# Side-chain substitutions in a minibinder against an Fe-S cluster protein

A glycine just past the end of a helix is the most distinctive residue of this site: with no side chain, it leaves the backbone open to an approaching partner. It belongs to an Fe-S cluster protein from Candidatus Magasanikbacteria bacterium, possibly represented here by a single domain.

Target: MDDILYKEYILELHRNPLHKKVVPNAQMEAKEVNTSCGDEISVQIYSNTQGVIEDIGHQGQGCAISQAAVSLLTDFCLGKSVREVVNITDEEMVTMLGIHISYARKNCALLGLKALQHAITNTTI

Starting binder: PSREELREELKFTRKNVRFHRGNLERYLKRNPGDKGSPPYKTRKSLLDRAIAHRDAIEALLAQ

Structure prediction before any mutation:
């Protein structure tokens, strides 16, 4: 991807994040920290009795890549089942970003996914 | 980049277009009265960039 196109859309998501908010009555919640770049992301999920995600949000701070990734991830997850989203792979997360990322940046890109997965696994039986 | 690398990149970009198109469509179903708000513009921009990337790869493969 052209560096100009990459920077523009990452910066756009950084300025206008998706689902960056507190989720009232969240049943599932986790926080992850990436010591390599100092990023910190929490994810909160509210699901209905059928396991469908009715609300999802994130809070935290970090590099543009981590914030863009968690914005895209939470937007993708809204309206899907908890069972479906817990199985999102690292490759699928990178596909959502639409860019190739270095090893050092990969941990930033996956931080929100780890928080989401832990939010689900920490509170499920 | 080799033609095989471009073909793999095309597959990647097609998935990315499909992802962002679906995201915009789901957003509009949730917000049917949206007339171009900032949340709409963000999702539209993401889709447009994904399409531009796919189209650029297709153009390289057509050479």
């Amino acid at each position: 991807m052209d560096d100009i196109l990459y920077k523009e859309y990452i910066l756009e998501l950084h300025r206008n994040p998706l689902h960056k908010k507190v989720v009232p009555n969240a049943q599932m919640e986790a926080k992850e920290v990436n010591t390599s770049c100092g990023d910190e992301i929490s994810v909160q999920i509210y699901s209905n009795t059928q396991g469908v995600i009715e609300d999802i949000g994130h809070q935290g701070q970090g590099c543009a890549i981590s914030q863009a990734a968690v914005s895209l991830l939470t937007d993708f997850c809204l309206g899907k089942s908890v069972r479906e989203v817990v199985n999102i792979t690292d490759e699928e997360m990178v596909t959502m970003l639409g860019i190739h990322i270095s090893y050092a940046r990969k941990n930033c890109a996956l931080l929100g996914l780890k928080a989401l997965q832990h939010a689900i696994t920490n509170t499920t039986i | 980049p080799s033609r095989e690398e471009l073909r793999e990149e095309l597959k990647f970009t097609r998935k990315n277009v499909r992802f962002h198109r679906g995201n915009l469509e789901r957003y509009l179903k949730r917000n049917p009265g949206d007339k171009g708000s900032p949340p709409y513009k963000t999702r539209k921009s993401l889709l447009d960039r994904a399409i531009a990337h796919r189209d650029a790869i297709e153009a390289l493969l057509a050479q």

The binder, 63 residues long, presents two helices. The first runs from the target's glycine, G98, toward target F76 and L78, while the second lies along the target helix bearing Y9 and E12. All structures and binding effects described here come from computation, not experiment. Each design is built from, and compared with, the best so far, called the incumbent. Substitutions always refer to the binder.

## 1. N23H and L46F

Together, N23H and L46F are predicted to destabilize the complex. In the incumbent, binder N23 hydrogen-bonds to target D75, and binder L46 rests against target Y9 and L13. The larger rings may fit poorly, but the variant cannot be placed reliably, and neither substitution can be singled out.

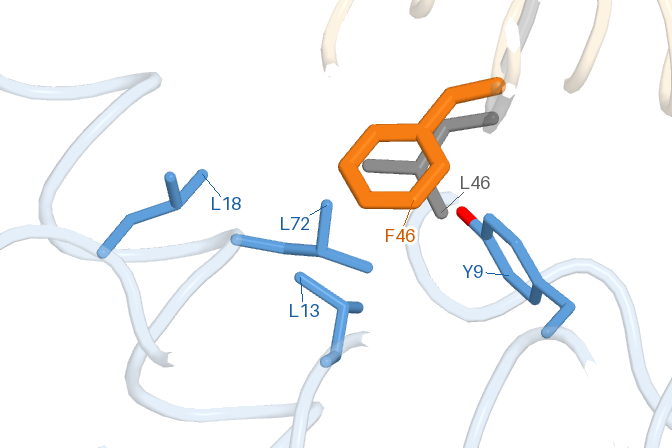
L46F beside target Y9, L13, L18 and L72, with the old side chain gray, the new one orange and target residues blue. Dashes in these pictures mark polar contacts in a single prediction; the description keeps to bonds found in a majority of the models.

## 2. N16I and R49N

The design carrying N16I and R49N comes out behind in the prediction. Binder N16 hydrogen-bonds to the backbone of target T95 and M96, which an isoleucine side chain cannot do. Binder R49 lies against target E8 and Y9 and forms a salt bridge with target E12, probably beyond asparagine's reach. Either loss could matter; the new pose is uncertain.

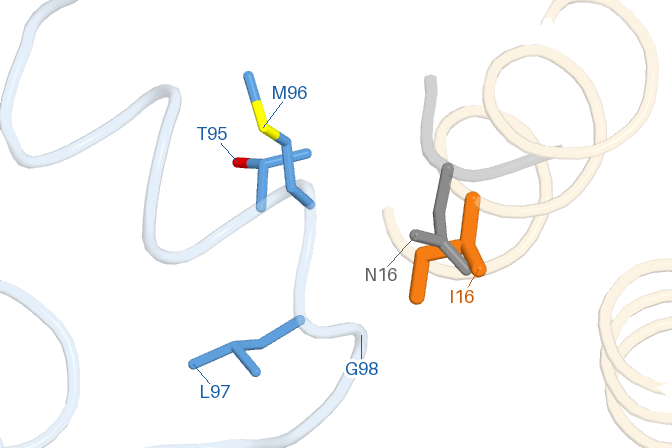
N16I with target T95, M96, L97 and G98.

## 3. F12W and S45E

F12W with S45E is predicted to destabilize the complex severely. Binder F12 sits against target V94, T95, G98 and I99, where tryptophan may be too bulky. Binder S45 only grazes target E12, which a glutamate might repel. Without a dependable pose, both explanations remain conjecture.

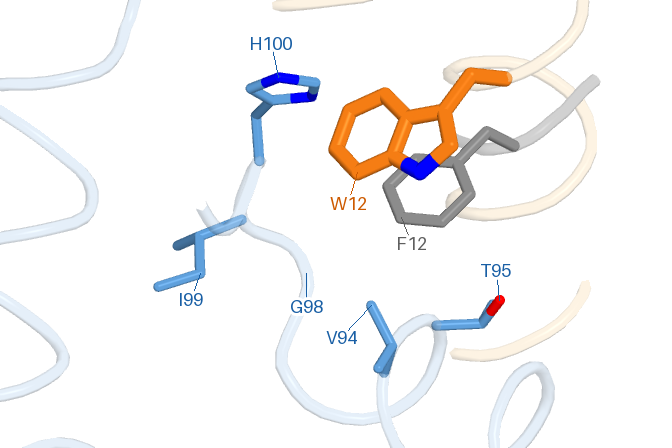
F12W among target V94, T95, G98, I99 and H100.

## 4. E9Q

E9Q alone puts the design behind in the prediction. Binder E9 touches and hydrogen-bonds to target H100. Glutamine is similar in size but neutral, so the carboxylate may be the better partner for histidine, although the variant's contacts are unresolved.

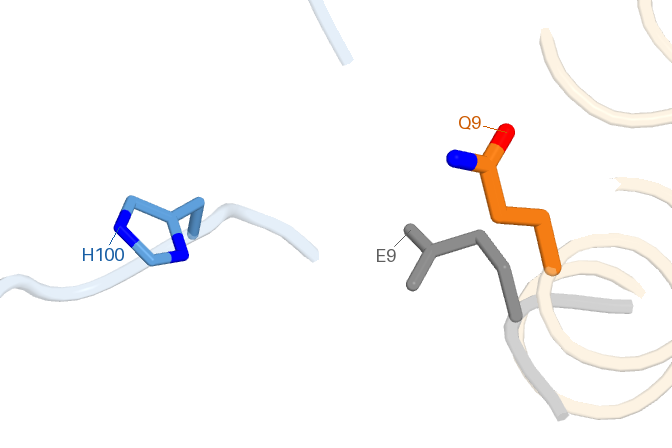
E9Q next to target H100.

## 5. F12Y and R26H

Combining F12Y and R26H leaves the design far behind in the prediction, with no trustworthy pose. Tyrosine adds a hydroxyl to the ring that meets target V94 and I99. Histidine should ease the repulsion between binder R26 and target K80, but any such benefit appears to be outweighed.

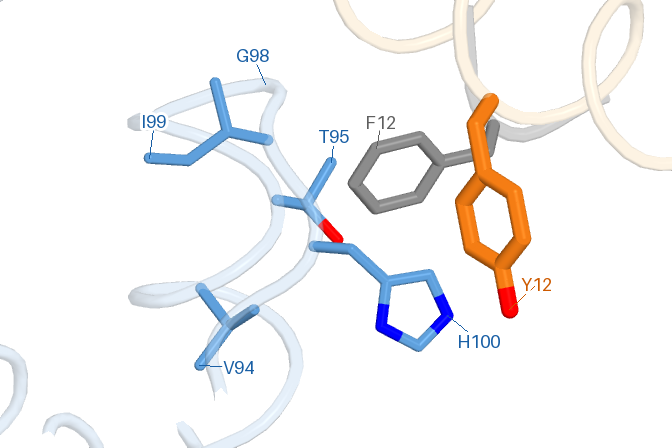
F12Y with target V94, T95, G98, I99 and H100.

## 6. F19N

A large destabilization is predicted for F19N. Binder F19 covers target L72, F76 and M96, a nonpolar patch that a small amide would shield poorly. The variant's placement is uncertain, but this lone substitution suggests that hydrophobic bulk matters here.

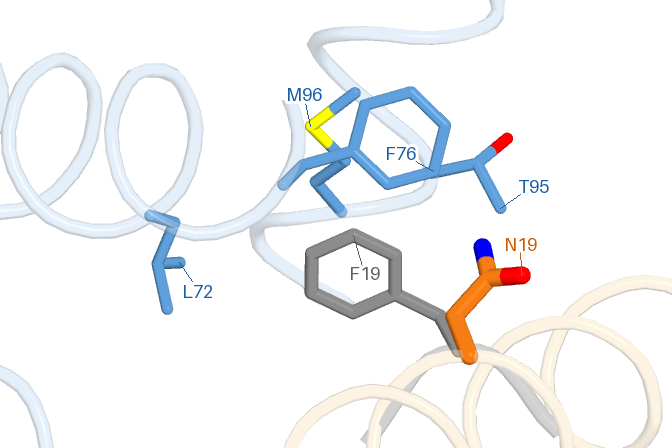
F19N, laid onto the earlier design's pose, with target L72, F76, T95 and M96.

## 7. T13K and L60K

T13K and L60K are together predicted to stabilize the complex, and both are carried forward. Neither original residue has a persistent target contact. Binder K13 now hydrogen-bonds to the backbone of target G98, while binder K60 just brushes target D2. Binder H53 also settles against target L5. Lysine's reach to the backbone is a plausible cause, though it is not tested separately.

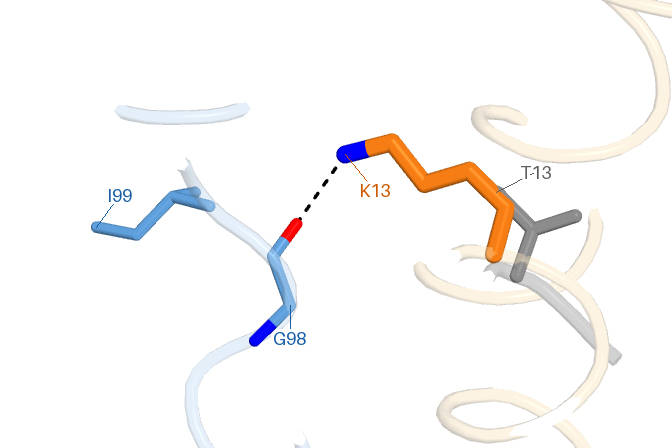
T13K beside target G98 and I99.

## 8. R30F

R30F is predicted to destabilize the complex greatly. Binder R30 lies against target L78, whereas the phenylalanine keeps no lasting hold on the target. This edge of the site seems to suit a long, flexible, charged side chain better than a rigid ring.

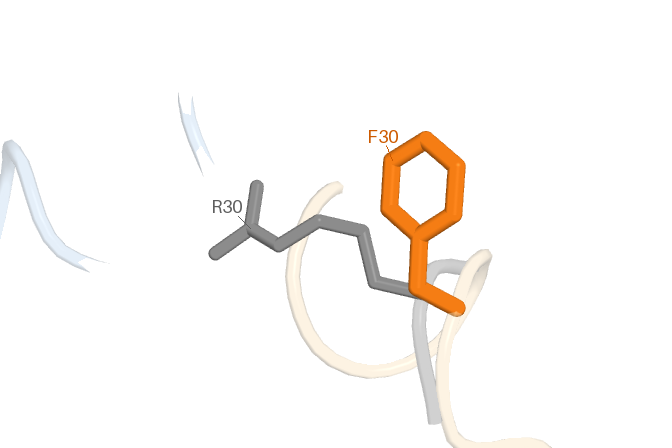
R30F, with the old binder laid onto the new pose and no target residue close enough to draw.

## 9. P39G

With P39G, the design comes out ahead in the prediction and becomes the incumbent. Neither residue engages the target consistently, so contacts do not explain the gain. Glycine may give the binder's second helix more freedom to adjust.

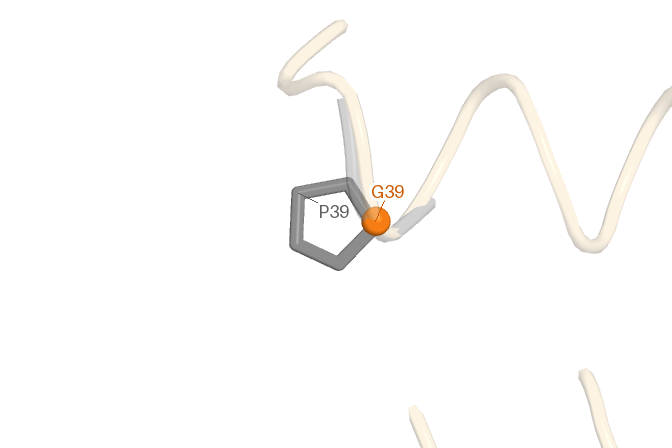
P39G, with no target residue near enough to show.

## 10. N16L and R30I

The prediction places N16L with R30I far behind and offers no credible pose. Leucine cannot reproduce the hydrogen bonds from binder N16 to the backbone of target T95 and M96. Isoleucine cannot form the salt bridge that binder R30 now makes with target D75. Each removes a polar anchor, and their costs cannot be separated.

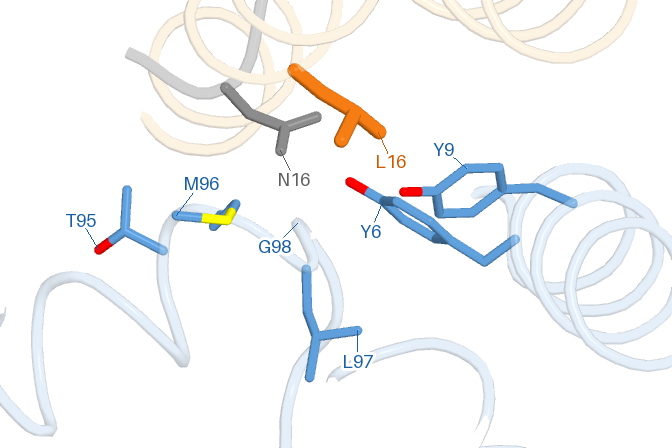
N16L amid target Y6, Y9, T95, M96, L97 and G98.

## 11. K11E and R49F

K11E plus R49F is predicted to stabilize the complex, and both are kept. Binder position 11 has no stable target contact before or after. Binder F49 gives up arginine's salt bridge, by now with target E8, but still lies against target E8 and Y9. A ring may cover that surface better, although K11E could contribute indirectly.

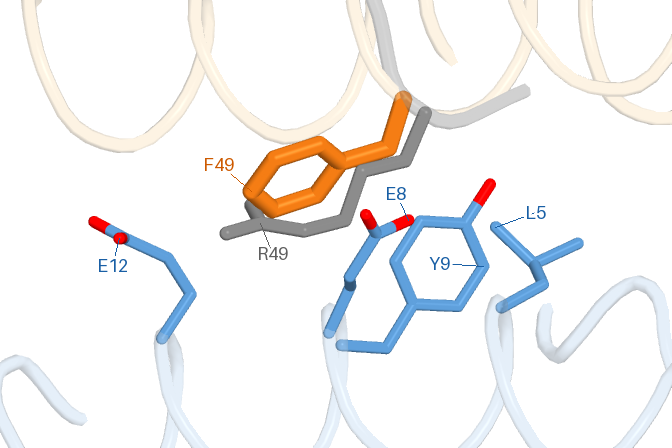
R49F with target L5, E8, Y9 and E12.

## 12. E58L

E58L leaves the predicted stability essentially unchanged, and the incumbent stands. Neither side chain is in regular contact with the target, which probably explains why exchanging charge for hydrophobicity matters so little.

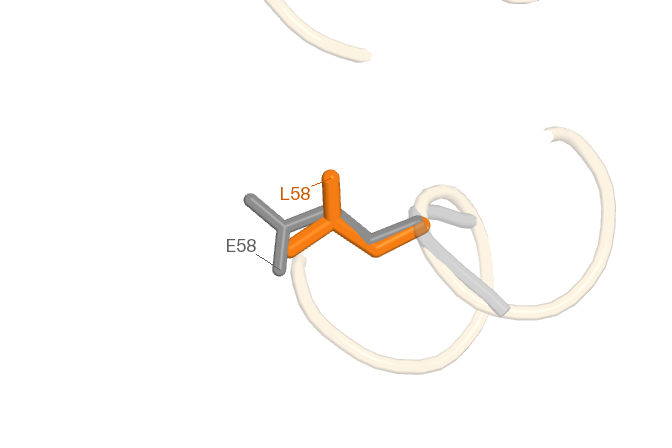
E58L, too far from the target for any of its residues to be drawn.

## 13. E9P and F12M

The design with E9P and F12M falls behind in the prediction. Proline loses the hydrogen bond to target H100 and may also strain the helix. Methionine retains target G98 and I99 but lets go of target V94, T95 and H100, suggesting that it covers this surface less fully than phenylalanine. Both may contribute.

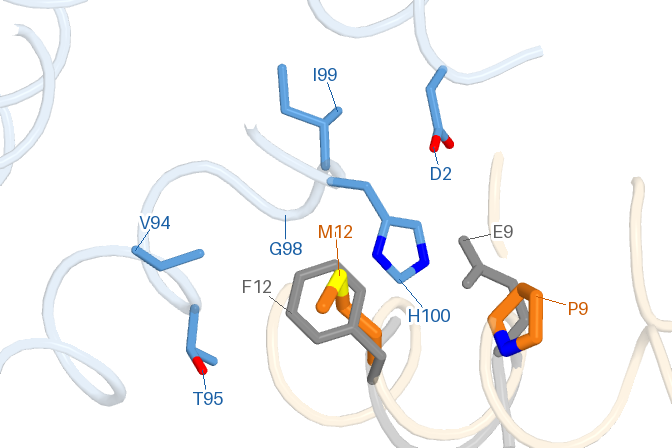
F12M and E9P with target D2, V94, T95, G98, I99 and H100.

## 14. R26K and K60L

R26K with K60L comes out about level in the prediction, so neither is adopted. Binder R26 touches target F76 near the like-charged target K80; lysine instead meets target L78 and hydrogen-bonds to the backbone of target D75, F76 and L78. Meanwhile, binder R30 loses its salt bridge to target D75, perhaps cancelling the benefit. Binder position 60 holds no steady contact either way.

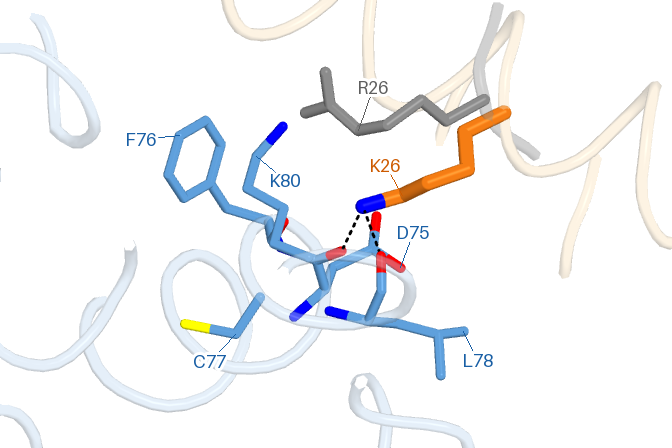
R26K near target D75, F76, C77, L78 and K80.

## 15. F19Y and H20Y

F19Y and H20Y bring the design out ahead in the prediction, and both enter the incumbent. Binder Y19 keeps target F76 and M96 while exchanging target L72 for T95. Binder Y20, like the histidine, lies against target Y9 and L72 and hydrogen-bonds to the target M96 backbone. It loses the hydrogen bond to target Y9 but gains one to the target L97 backbone. Tyrosine's ring and hydroxyl plausibly suit this mixed surface, though the credit cannot be divided.

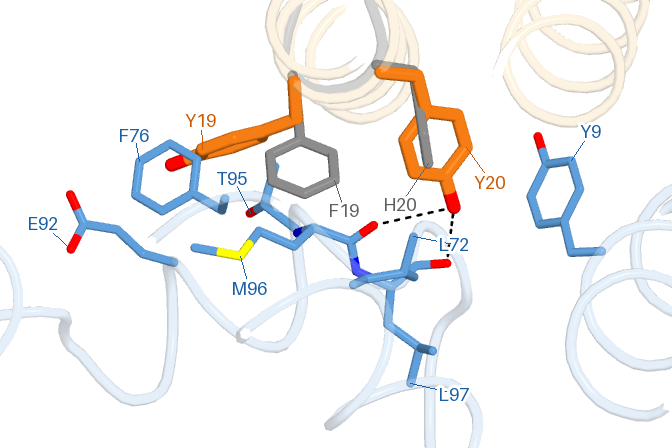
H20Y and F19Y with target Y9, L72, F76, E92, T95, M96 and L97.

## 16. E9Y and R43Y

Introducing E9Y and R43Y is predicted to destabilize the complex sharply. Binder E9 hydrogen-bonds to target H100, and binder R43 forms a salt bridge with target D75. Removing both charges may undo these interactions, but the pose is too uncertain to tell.

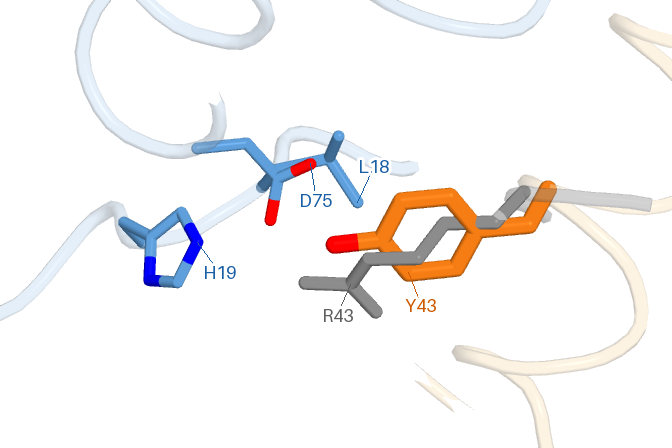
R43Y with target L18, H19 and D75.

## 17. T42N

T42N comes out behind in the prediction. Binder T42 hydrogen-bonds to target E12 and nestles against target E12, N16 and L18. Asparagine makes only a hydrogen bond to the target N16 backbone, and binder L46 loses touch with target E12. Threonine's compact pairing of hydroxyl and methyl groups appears to fit better.

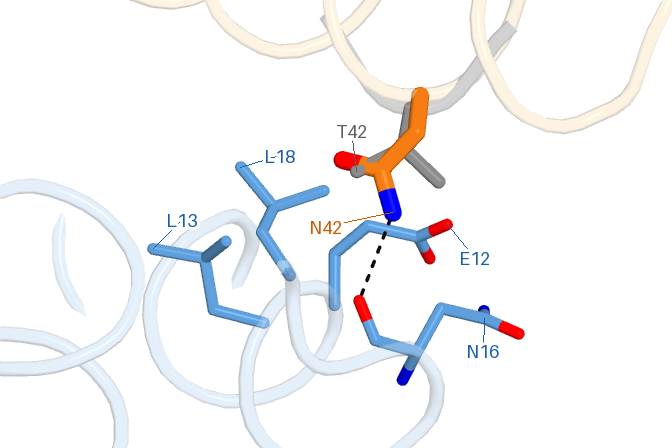
T42N beside target E12, L13, N16 and L18.

## 18. F12Y and Y19I

For F12Y with Y19I, the prediction is a less stable complex. Binder Y12 gains hydrogen bonds to the backbone of target V94 and I99, but no longer presses against target V94 and H100. Binder I19 keeps target F76 and M96 while losing T95. The new bonds apparently fail to offset the reduced packing.

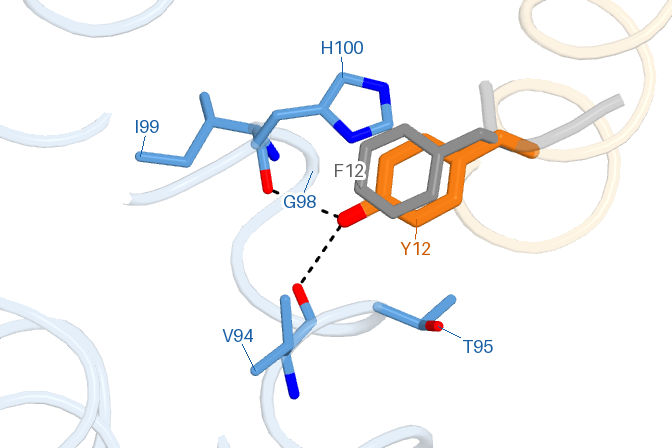
F12Y against target V94, T95, G98, I99 and H100.

## The best design and what the target wants

The best design is design 15, which carries K11E, T13K, F19Y, H20Y, P39G, R49F and L60K. It comes out far ahead of the start in the prediction, with a confidently modelled interface.

Final binder: PSREELREELEFKRKNVRYYRGNLERYLKRNPGDKGSPGYKTRKSLLDFAIAHRDAIEAKLAQ

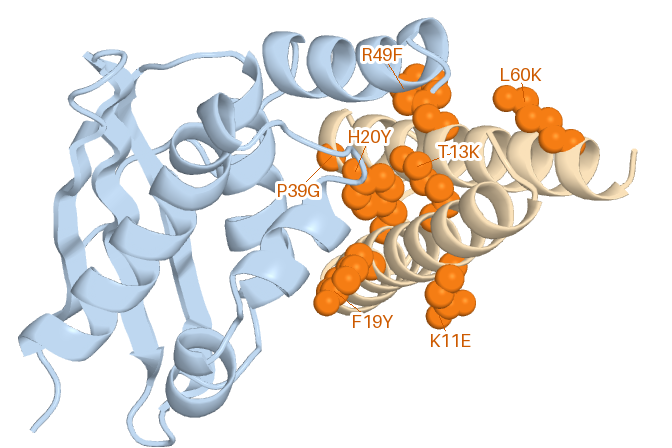
The final complex, with the target pale blue, the binder pale orange and side chains that differ from the start as orange spheres.

On the binder's first helix, the predictions favor aromatic residues interspersed with hydrogen-bonding ones. Binder F12 covers the target around G98, and binder Y19 and Y20 cover target Y9, L72, F76 and M96. Binder K13, N16 and Y20 bond to the target backbone from T95 to G98, while binder E9 supplies a carboxylate to target H100.

Further along, the predictions favor arginines at binder positions 30 and 43, facing target D75. On the second helix, they favor threonine at 42 beside target E12, leucine at 46 against target Y9 and L13, and phenylalanine at 49 over target E8 and Y9.

The clearest substitutions to avoid, each tested alone, are F19N, R30F, E9Q and T42N. Every design that replaces binder F12 or makes binder N16 hydrophobic also falls behind in the prediction, though always with a second substitution. Extra hydrogen bonds do not guarantee a predicted gain when existing packing or salt bridges are lost.